# Fitting a nanobody to an Fe2OG dioxygenase domain

This site mixes aspartates, arginines and histidines with methionine, valine and exposed backbone. A binder must repay polar groups for the water they lose while fitting against the nonpolar surface beside them. The target is an Fe2OG dioxygenase domain-containing protein from Pseudomonadota, and the binder is a nanobody with three binding loops, CDR1 to CDR3.

Target sequence: MTTGLDRLCTRLDSRQLISALGRLPAEQSLAVPCLDEHERQTLVSLVDSLTYQSASPVMGGATTPVYQDFELCYDIPPDHQLWELARYLEKRIATTIKKAGLQGHDALQFNDLIVQNYPPGCQGITPHRDHVRYRIVVAIFLLTGDGNFCTCDDRKGVGAKTIPAVPGDLLLMTAPGLVEEKPGPLHFVNGVTRRRRTIGLRYDTHAIINKDLQKT

Starting nanobody: EVQLVESGGGLVQAGGSLRLSCAASGRNIVRYSFGWFRQAPGKERTFVARIDSGDGETYYADSVKGRFTISRDNAKNTVYLQMNSLKPEDTAIYYCAASRDIYDDLGFQYWGQGTQVTVSS

Predicted starting complex, target first:
Amino acid sequence: MTTGLDRLCTRLDSRQLISALGRLPAEQSLAVPCLDEHERQTLVSLVDSLTYQSASPVMGGATTPVYQDFELCYDIPPDHQLWELARYLEKRIATTIKKAGLQGHDALQFNDLIVQNYPPGCQGITPHRDHVRYRIVVAIFLLTGDGNFCTCDDRKGVGAKTIPAVPGDLLLMTAPGLVEEKPGPLHFVNGVTRRRRTIGLRYDTHAIINKDLQKT
Amino acid sequence: EVQLVESGGGLVQAGGSLRLSCAASGRNIVRYSFGWFRQAPGKERTFVARIDSGDGETYYADSVKGRFTISRDNAKNTVYLQMNSLKPEDTAIYYCAASRDIYDDLGFQYWGQGTQVTVSS
Repeated sequence: MTTGLDRLCTRLDSRQLISALGRLPAEQSLAVPCLDEHERQTLVSLVDSLTYQSASPVMGGATTPVYQDFELCYDIPPDHQLWELARYLEKRIATTIKKAGLQGHDALQFNDLIVQNYPPGCQGITPHRDHVRYRIVVAIFLLTGDGNFCTCDDRKGVGAKTIPAVPGDLLLMTAPGLVEEKPGPLHFVNGVTRRRRTIGLRYDTHAIINKDLQKT
Repeated sequence: EVQLVESGGGLVQAGGSLRLSCAASGRNIVRYSFGWFRQAPGKERTFVARIDSGDGETYYADSVKGRFTISRDNAKNTVYLQMNSLKPEDTAIYYCAASRDIYDDLGFQYWGQGTQVTVSS
């Protein structure tokens, strides 16, 4: 039994992860086993202690709005335990990207952490693509709940493919920089009937303090 | 969540200059893009300038190019709008806006209360 977050993910089998990352360029998103029951419950307790706010109900521009119906906790303090999990997974994923012959292992930094909470019966989130600032790979721990996490071909959800996943799985999704500059997929969440809890990890190239901005 | 407070507005003669400031408070302000918008009496709010997070790329409305400059100071979490060669048609309430830019389409989610700029002839 682990007591720290820097050694979780006992079901994340290295051979299966290498195989999964090899499939990821073509499939754009997939899920793998990751957390055992004890690890999952530990993370549930940890995220339940956070303070959540409602997501803005509409994001994006007038011609491509993204509708959101969930709660989130952004801006996790840098000394929070969840950052131990982020650094651990970063090392695992970067090593596996290298072994799978993909790009970005030397740049990957899971420096963006978002915890999401989808109440039962919420509308989820409509088809959208992440900003190009988020690079290499997106990793999402599914802690509880149901819902359909889908990729799709357009912002109306045409061509939707449900990514099979259960609580304890790690969802992976491509982003620019994994296979050259290929953009990540359009994706959405719907069908939430039981409280869905996720921990999202991304590499945000805009998270570094930027000295090129002028003082006046 | 981000809160924005504008300052620096006032009365200035045509041809003059004014510098607006926008103090941002919240966590991870460096990750946000910022913009200035303005609203003249009886008109719709319109875009003035934007500065992106990360590389700090700037964008301007055609009506202000060459006269206005947006900048940011990440150490002070402050955004500026330097307005030169002011014209009476620049008279408006100026709003600071911020966006986290988490999706591939741009929009602003946080807004200040505005600061009045009046340019007299």

Numbering runs sequentially along each chain, without an antibody scheme. Every structure here, and every gain, loss or tie, is computed rather than measured. Each variant is built from and compared with the current lead, initially the starting nanobody.

## G107Y

Q: Does G107Y weaken or strengthen association with the target?

A: It is predicted to do neither. In CDR3, Gly107 grazes target Gly60, whereas tyrosine rests against target Val58, Met59 and Gly60. The extra coverage brings no clear benefit, so glycine stays.

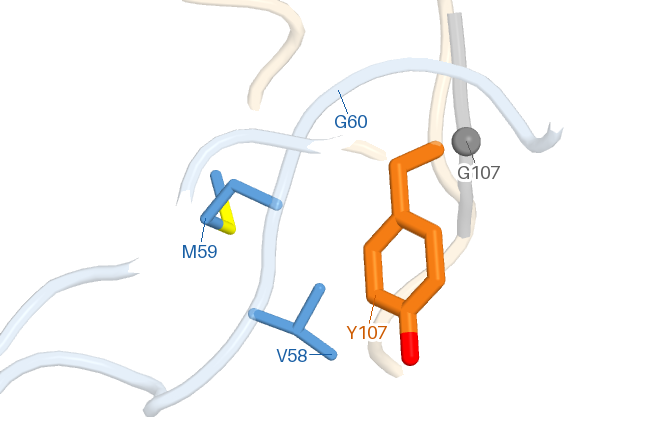
G107Y beside target Val58, Met59 and Gly60, with the old side chain gray, the new one orange and target residues blue. Dashes in these pictures mark polar contacts in a single prediction; the text goes by what most predictions agree on, which may be fewer bonds.

## S53G

Q: Is S53G harmful or helpful?

A: Neither, by prediction. Ser53 in CDR2 hydrogen-bonds to target His206 and lies against it, while glycine only brushes it. That bond seems dispensable here, but the swap is not kept.

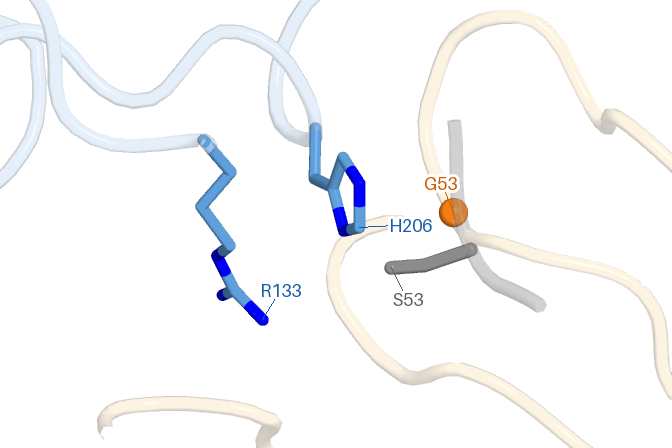
S53G near target Arg133 and His206.

## R27H

Q: Does R27H weaken the interaction?

A: No, the modelled interaction is essentially unaffected. Arg27 in CDR1 hydrogen-bonds to the backbone of target Asp75 and leans on that residue and Pro77. Histidine keeps only the packing against Asp75, suggesting that arginine's reach is not essential. The current lead stands.

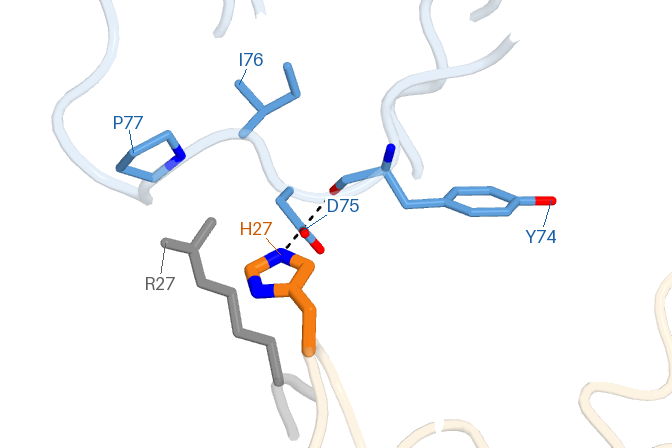
R27H beside target Tyr74, Asp75, Ile76 and Pro77.

## R31F, I102F and G107S

Q: If R31F, I102F and G107S were the only differences from the current lead, would binding remain the same?

A: No, predicted binding would fall sharply, and the variant is dropped. Arg31 in CDR1 forms salt bridges with target Asp112 and Asp204, which phenylalanine cannot do. In CDR3, Ile102 rests on target Tyr74, and Gly107 skims target Gly60. The variant cannot be placed reliably, so its contacts are unknown. Lost charge pairing is a plausible cause, though no swap is isolated.

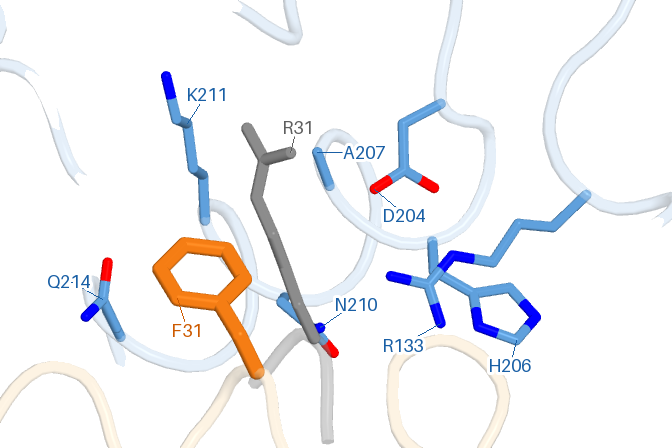
R31F among target residues including Arg133, Asp204, His206 and Ala207.

## D104N

Q: Does D104N weaken or strengthen the association?

A: Neither, in the model. Asp104 in CDR3 forms salt bridges with target Arg129 and Arg155, plus a backbone hydrogen bond with the former. Neutral asparagine makes only glancing contacts. The contacts do not explain why this costs so little. Aspartate stays.

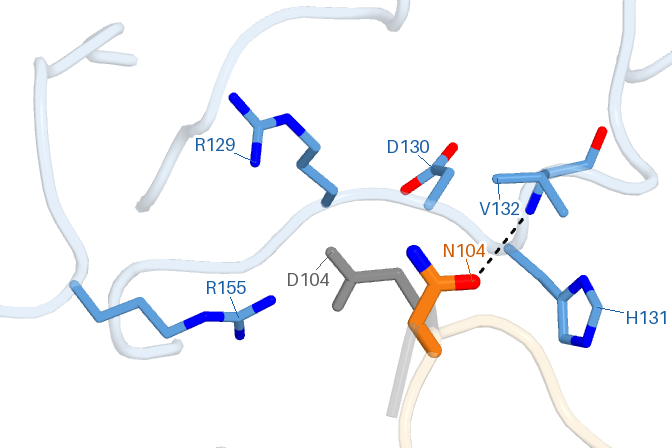
D104N near target Arg129, Asp130, His131 and Arg155.

## Q109L

Q: Does Q109L harm or help?

A: Apparently neither, as computed. Both glutamine and leucine at this CDR3 position sit against target Met59, so that contact seems not to need the amide. The current lead is unchanged.

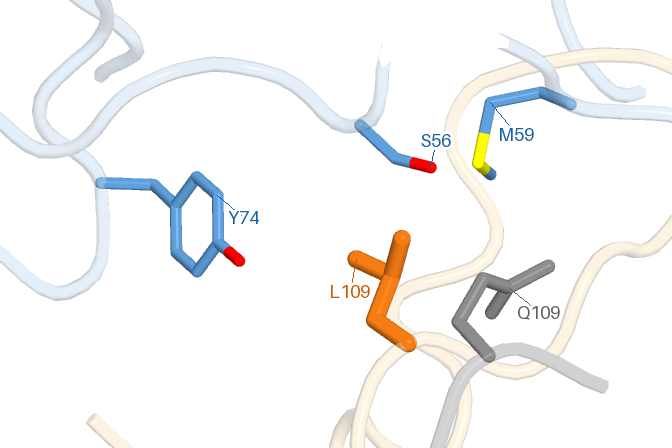
Q109L beside target Ser56, Met59 and Tyr74.

## Y103H

Q: Does Y103H weaken the interaction between binder and target?

A: No, the predicted interaction is about the same. Tyr103 in CDR3 nestles among target Met59, Val66, Gln68, Ile125 and His128, hydrogen-bonding to Gln68. Histidine preserves that bond and the packing against Met59 and His128, which may be enough. Tyrosine is retained.

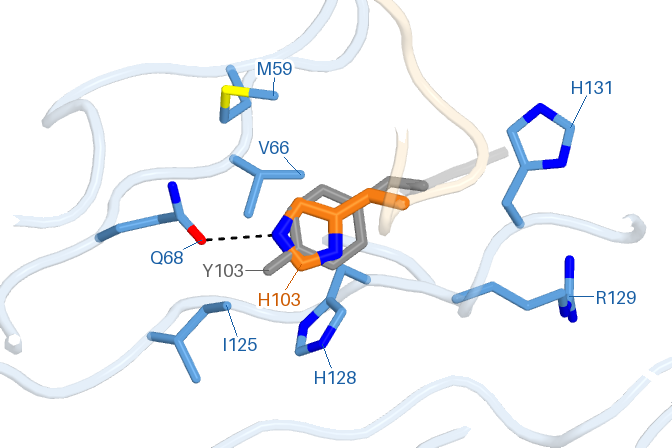
Y103H among target residues including Met59, Val66, Gln68, Ile125 and His128.

## D101G

Q: If D101G were the only difference, would binding remain the same?

A: No, it is predicted to increase, and this variant becomes the current lead. At this CDR3 position, aspartate and glycine alike only skim target His131, Arg133 and Tyr134, so direct contacts do not explain the gain. Glycine may ease the loop's conformation or avoid the cost of partly burying a carboxylate.

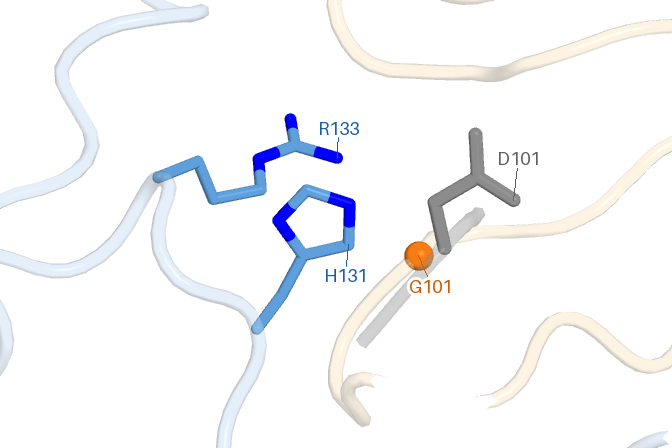
D101G near target His131 and Arg133.

## S33D, I102L and L106P

Q: Do S33D, I102L and L106P together weaken or strengthen the association?

A: They strengthen it in the model, and all three join the current lead. In CDR1, Ser33 has no lasting contact, while aspartate lightly meets target Arg133 and His206. Binder Ile102, now against target Ile114 and Tyr134, gives way to a leucine against target Met59, with the backbone bond to target His131 intact.

In CDR3, Leu106 hardly reaches the target, but proline makes a backbone hydrogen bond with target Gly60 and rests on His131. Its ring may steady the loop, though the credit cannot be divided among the swaps.

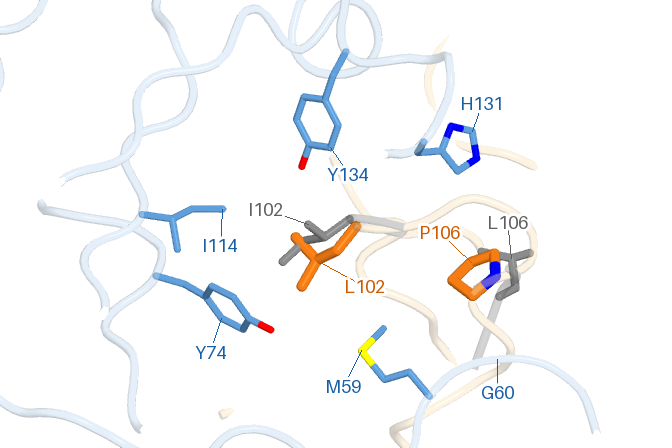
I102L and L106P with target Met59, Gly60, Tyr74, Ile114, His131 and Tyr134.

## R31S, Y103R and G107W

Q: Is combining R31S, Y103R and G107W harmful or helpful?

A: Very harmful, by prediction, and none is kept. Serine cannot reproduce binder Arg31's salt bridges to target Asp112 and Asp204. Arginine replaces the binder ring lying against target Met59 and His128, and tryptophan adds bulk where glycine grazed target Gly60. No dependable pose emerges, so any of these could contribute.

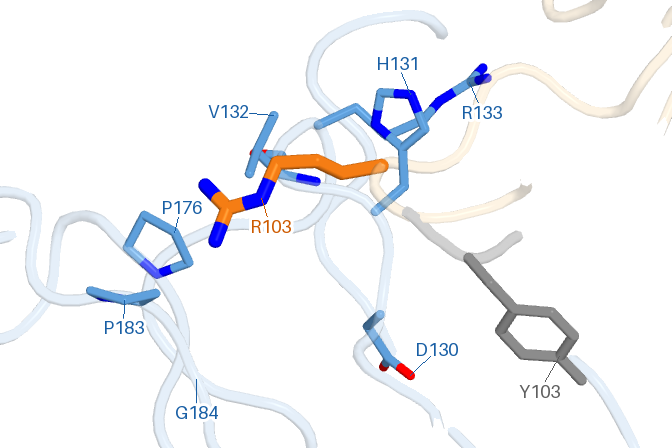
Y103R laid onto the earlier design's pose, with target residues including Asp130, His131, Val132 and Arg133.

## V30I

Q: Does V30I weaken the interaction?

A: No, the computed interaction hardly changes. Val30 in CDR1 brushes target His206 and Ile209, and isoleucine brushes only His206. The extra carbon seems to find nothing to fill, and valine stays.

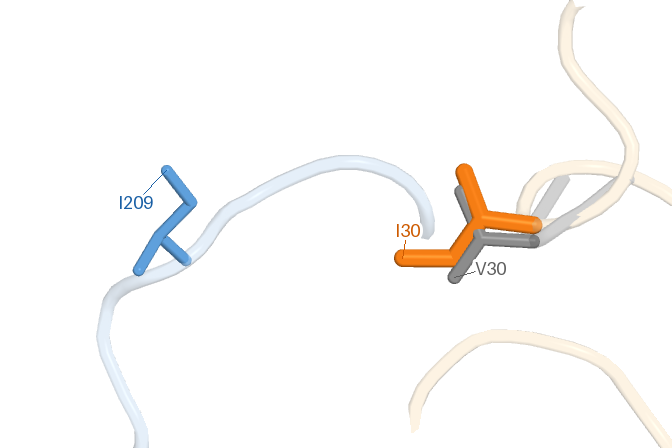
V30I near target Ile209.

## R100K

Q: With R100K as the only difference, would binding remain the same?

A: No, it is expected to decrease, so arginine stays. Arg100 in CDR3 forms salt bridges with target Asp75 and Asp112, lies against Tyr74 and hydrogen-bonds to Tyr134. Lysine loses these, keeps the backbone bond to target Arg133 and meets target Met59. Charge alone seems insufficient, probably because arginine's flat, branched tip can engage several partners at once.

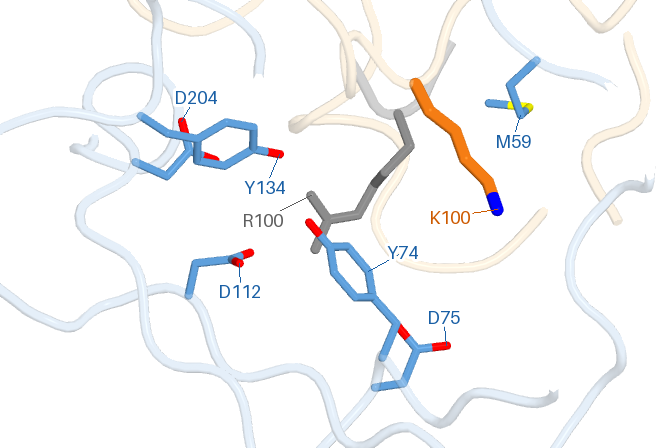
R100K among target Met59, Tyr74, Asp75, Asp112, Tyr134 and Asp204.

## D105V

Q: Does D105V weaken or strengthen the association?

A: It strengthens the predicted association and enters the current lead. Asp105 in CDR3 hydrogen-bonds to target Thr64, whereas valine settles against target Met59, Gly60 and Val66. This largely nonpolar patch plausibly suits a small hydrocarbon better than a charge. Elsewhere, binder Tyr32 gains a hydrogen bond to target Asp75.

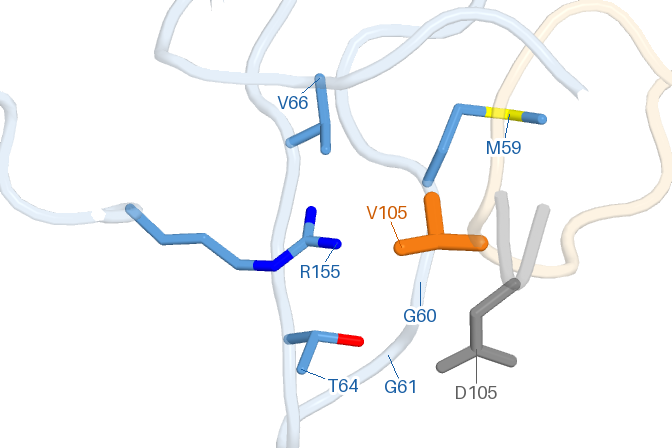
D105V with target residues including Met59, Gly60, Thr64 and Val66.

## G101E

Q: Is G101E harmful or helpful?

A: Harmful, the model suggests, so glycine stays. Binder Gly101 only skims target His131, while glutamate presses against it. Meanwhile, binder Arg100 loses its backbone bond to target Arg133. Both acidic residues fare worse than glycine here, which could reflect bulk, charge or backbone strain.

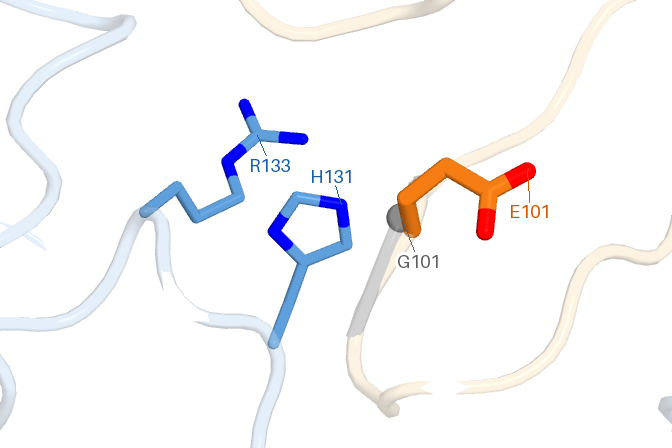
G101E beside target His131 and Arg133.

## N28Y, Y32Q and G107K

Q: Do N28Y, Y32Q and G107K weaken the interaction?

A: Yes, they greatly weaken the modelled interaction and are discarded. In CDR1, Asn28 and Tyr32 both hydrogen-bond to target Asp75. The new Tyr28 still touches Asp75 but bonds to the backbone of target Ile76, and binder Gln32 has no stable contact. Binder Lys107 merely grazes target Val58 through Gly60.

The pose shifts, and binder Val105 and Pro106 lose contacts too. Disrupted bonding around target Asp75 may be responsible, but the swaps are not separated.

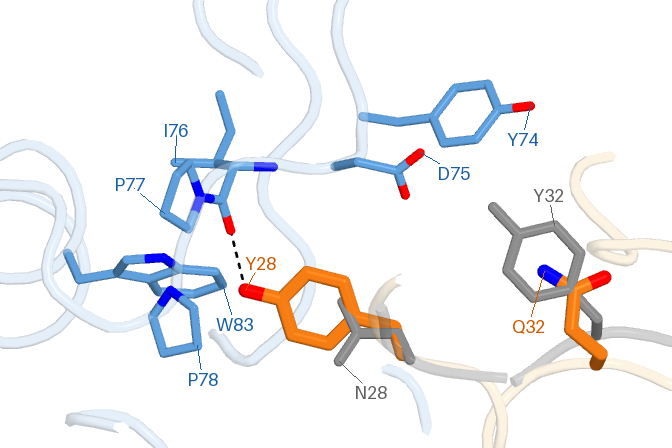
N28Y and Y32Q near target residues including Tyr74, Asp75, Ile76 and Pro77.

## R27A, G101S and P106E

Q: If only R27A, G101S and P106E were introduced, would binding remain the same?

A: No, computed binding would decrease, and the current lead stands. Alanine gives up binder Arg27's hold on the target's Asp75 backbone and Pro77, and binder Asn28 also loses its bond to Asp75. Binder Ser101 rests on target His131, which glycine only skimmed. Binder Glu106 keeps proline's backbone bond to target Gly60 but not its packing. No single swap can be blamed.

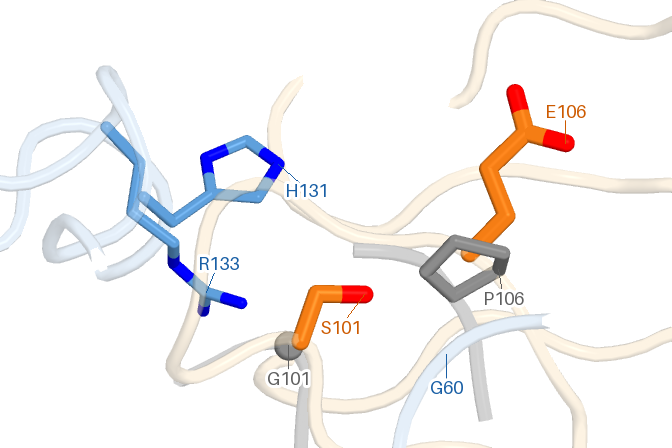
P106E and G101S with target Gly60, His131 and Arg133.

## What this target wants from a binder

The best design overall carries S33D, D101G, I102L, D105V and L106P, and is predicted to bind far better than the start.

Final sequence: EVQLVESGGGLVQAGGSLRLSCAASGRNIVRYDFGWFRQAPGKERTFVARIDSGDGETYYADSVKGRFTISRDNAKNTVYLQMNSLKPEDTAIYYCAASRGLYDVPGFQYWGQGTQVTVSS

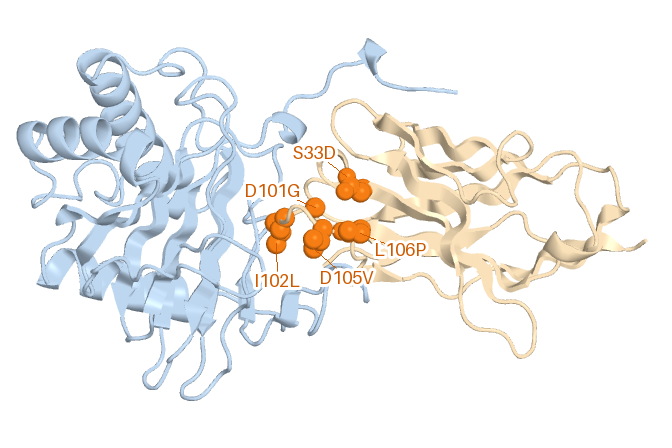
The whole final complex, with the target pale blue, the binder pale orange and side chains that differ from the start as orange spheres.

The predictions favor arginines facing the target's Asp75, Asp112 and Asp204. The evidence is direct for binder Arg100, where even lysine falls short, and indirect for Arg31, which changes only in combinations. Hydrogen bonds from binder Asn28 and Tyr32 to target Asp75 also look worth keeping, on similarly indirect evidence.

Along CDR3, the predictions favor glycine at 101, a hydrogen-bonding ring at 103 and a small nonpolar side chain at 105. Binder Leu102 and Pro106 are supported only as a set with Asp33. Binder positions 27, 30, 53, 104, 107 and 109 each tolerate the single swap tried, without clear gain.

The predictions argue against acidic side chains at binder positions 101 and 105, and against combinations that strip the target's aspartates of their partners.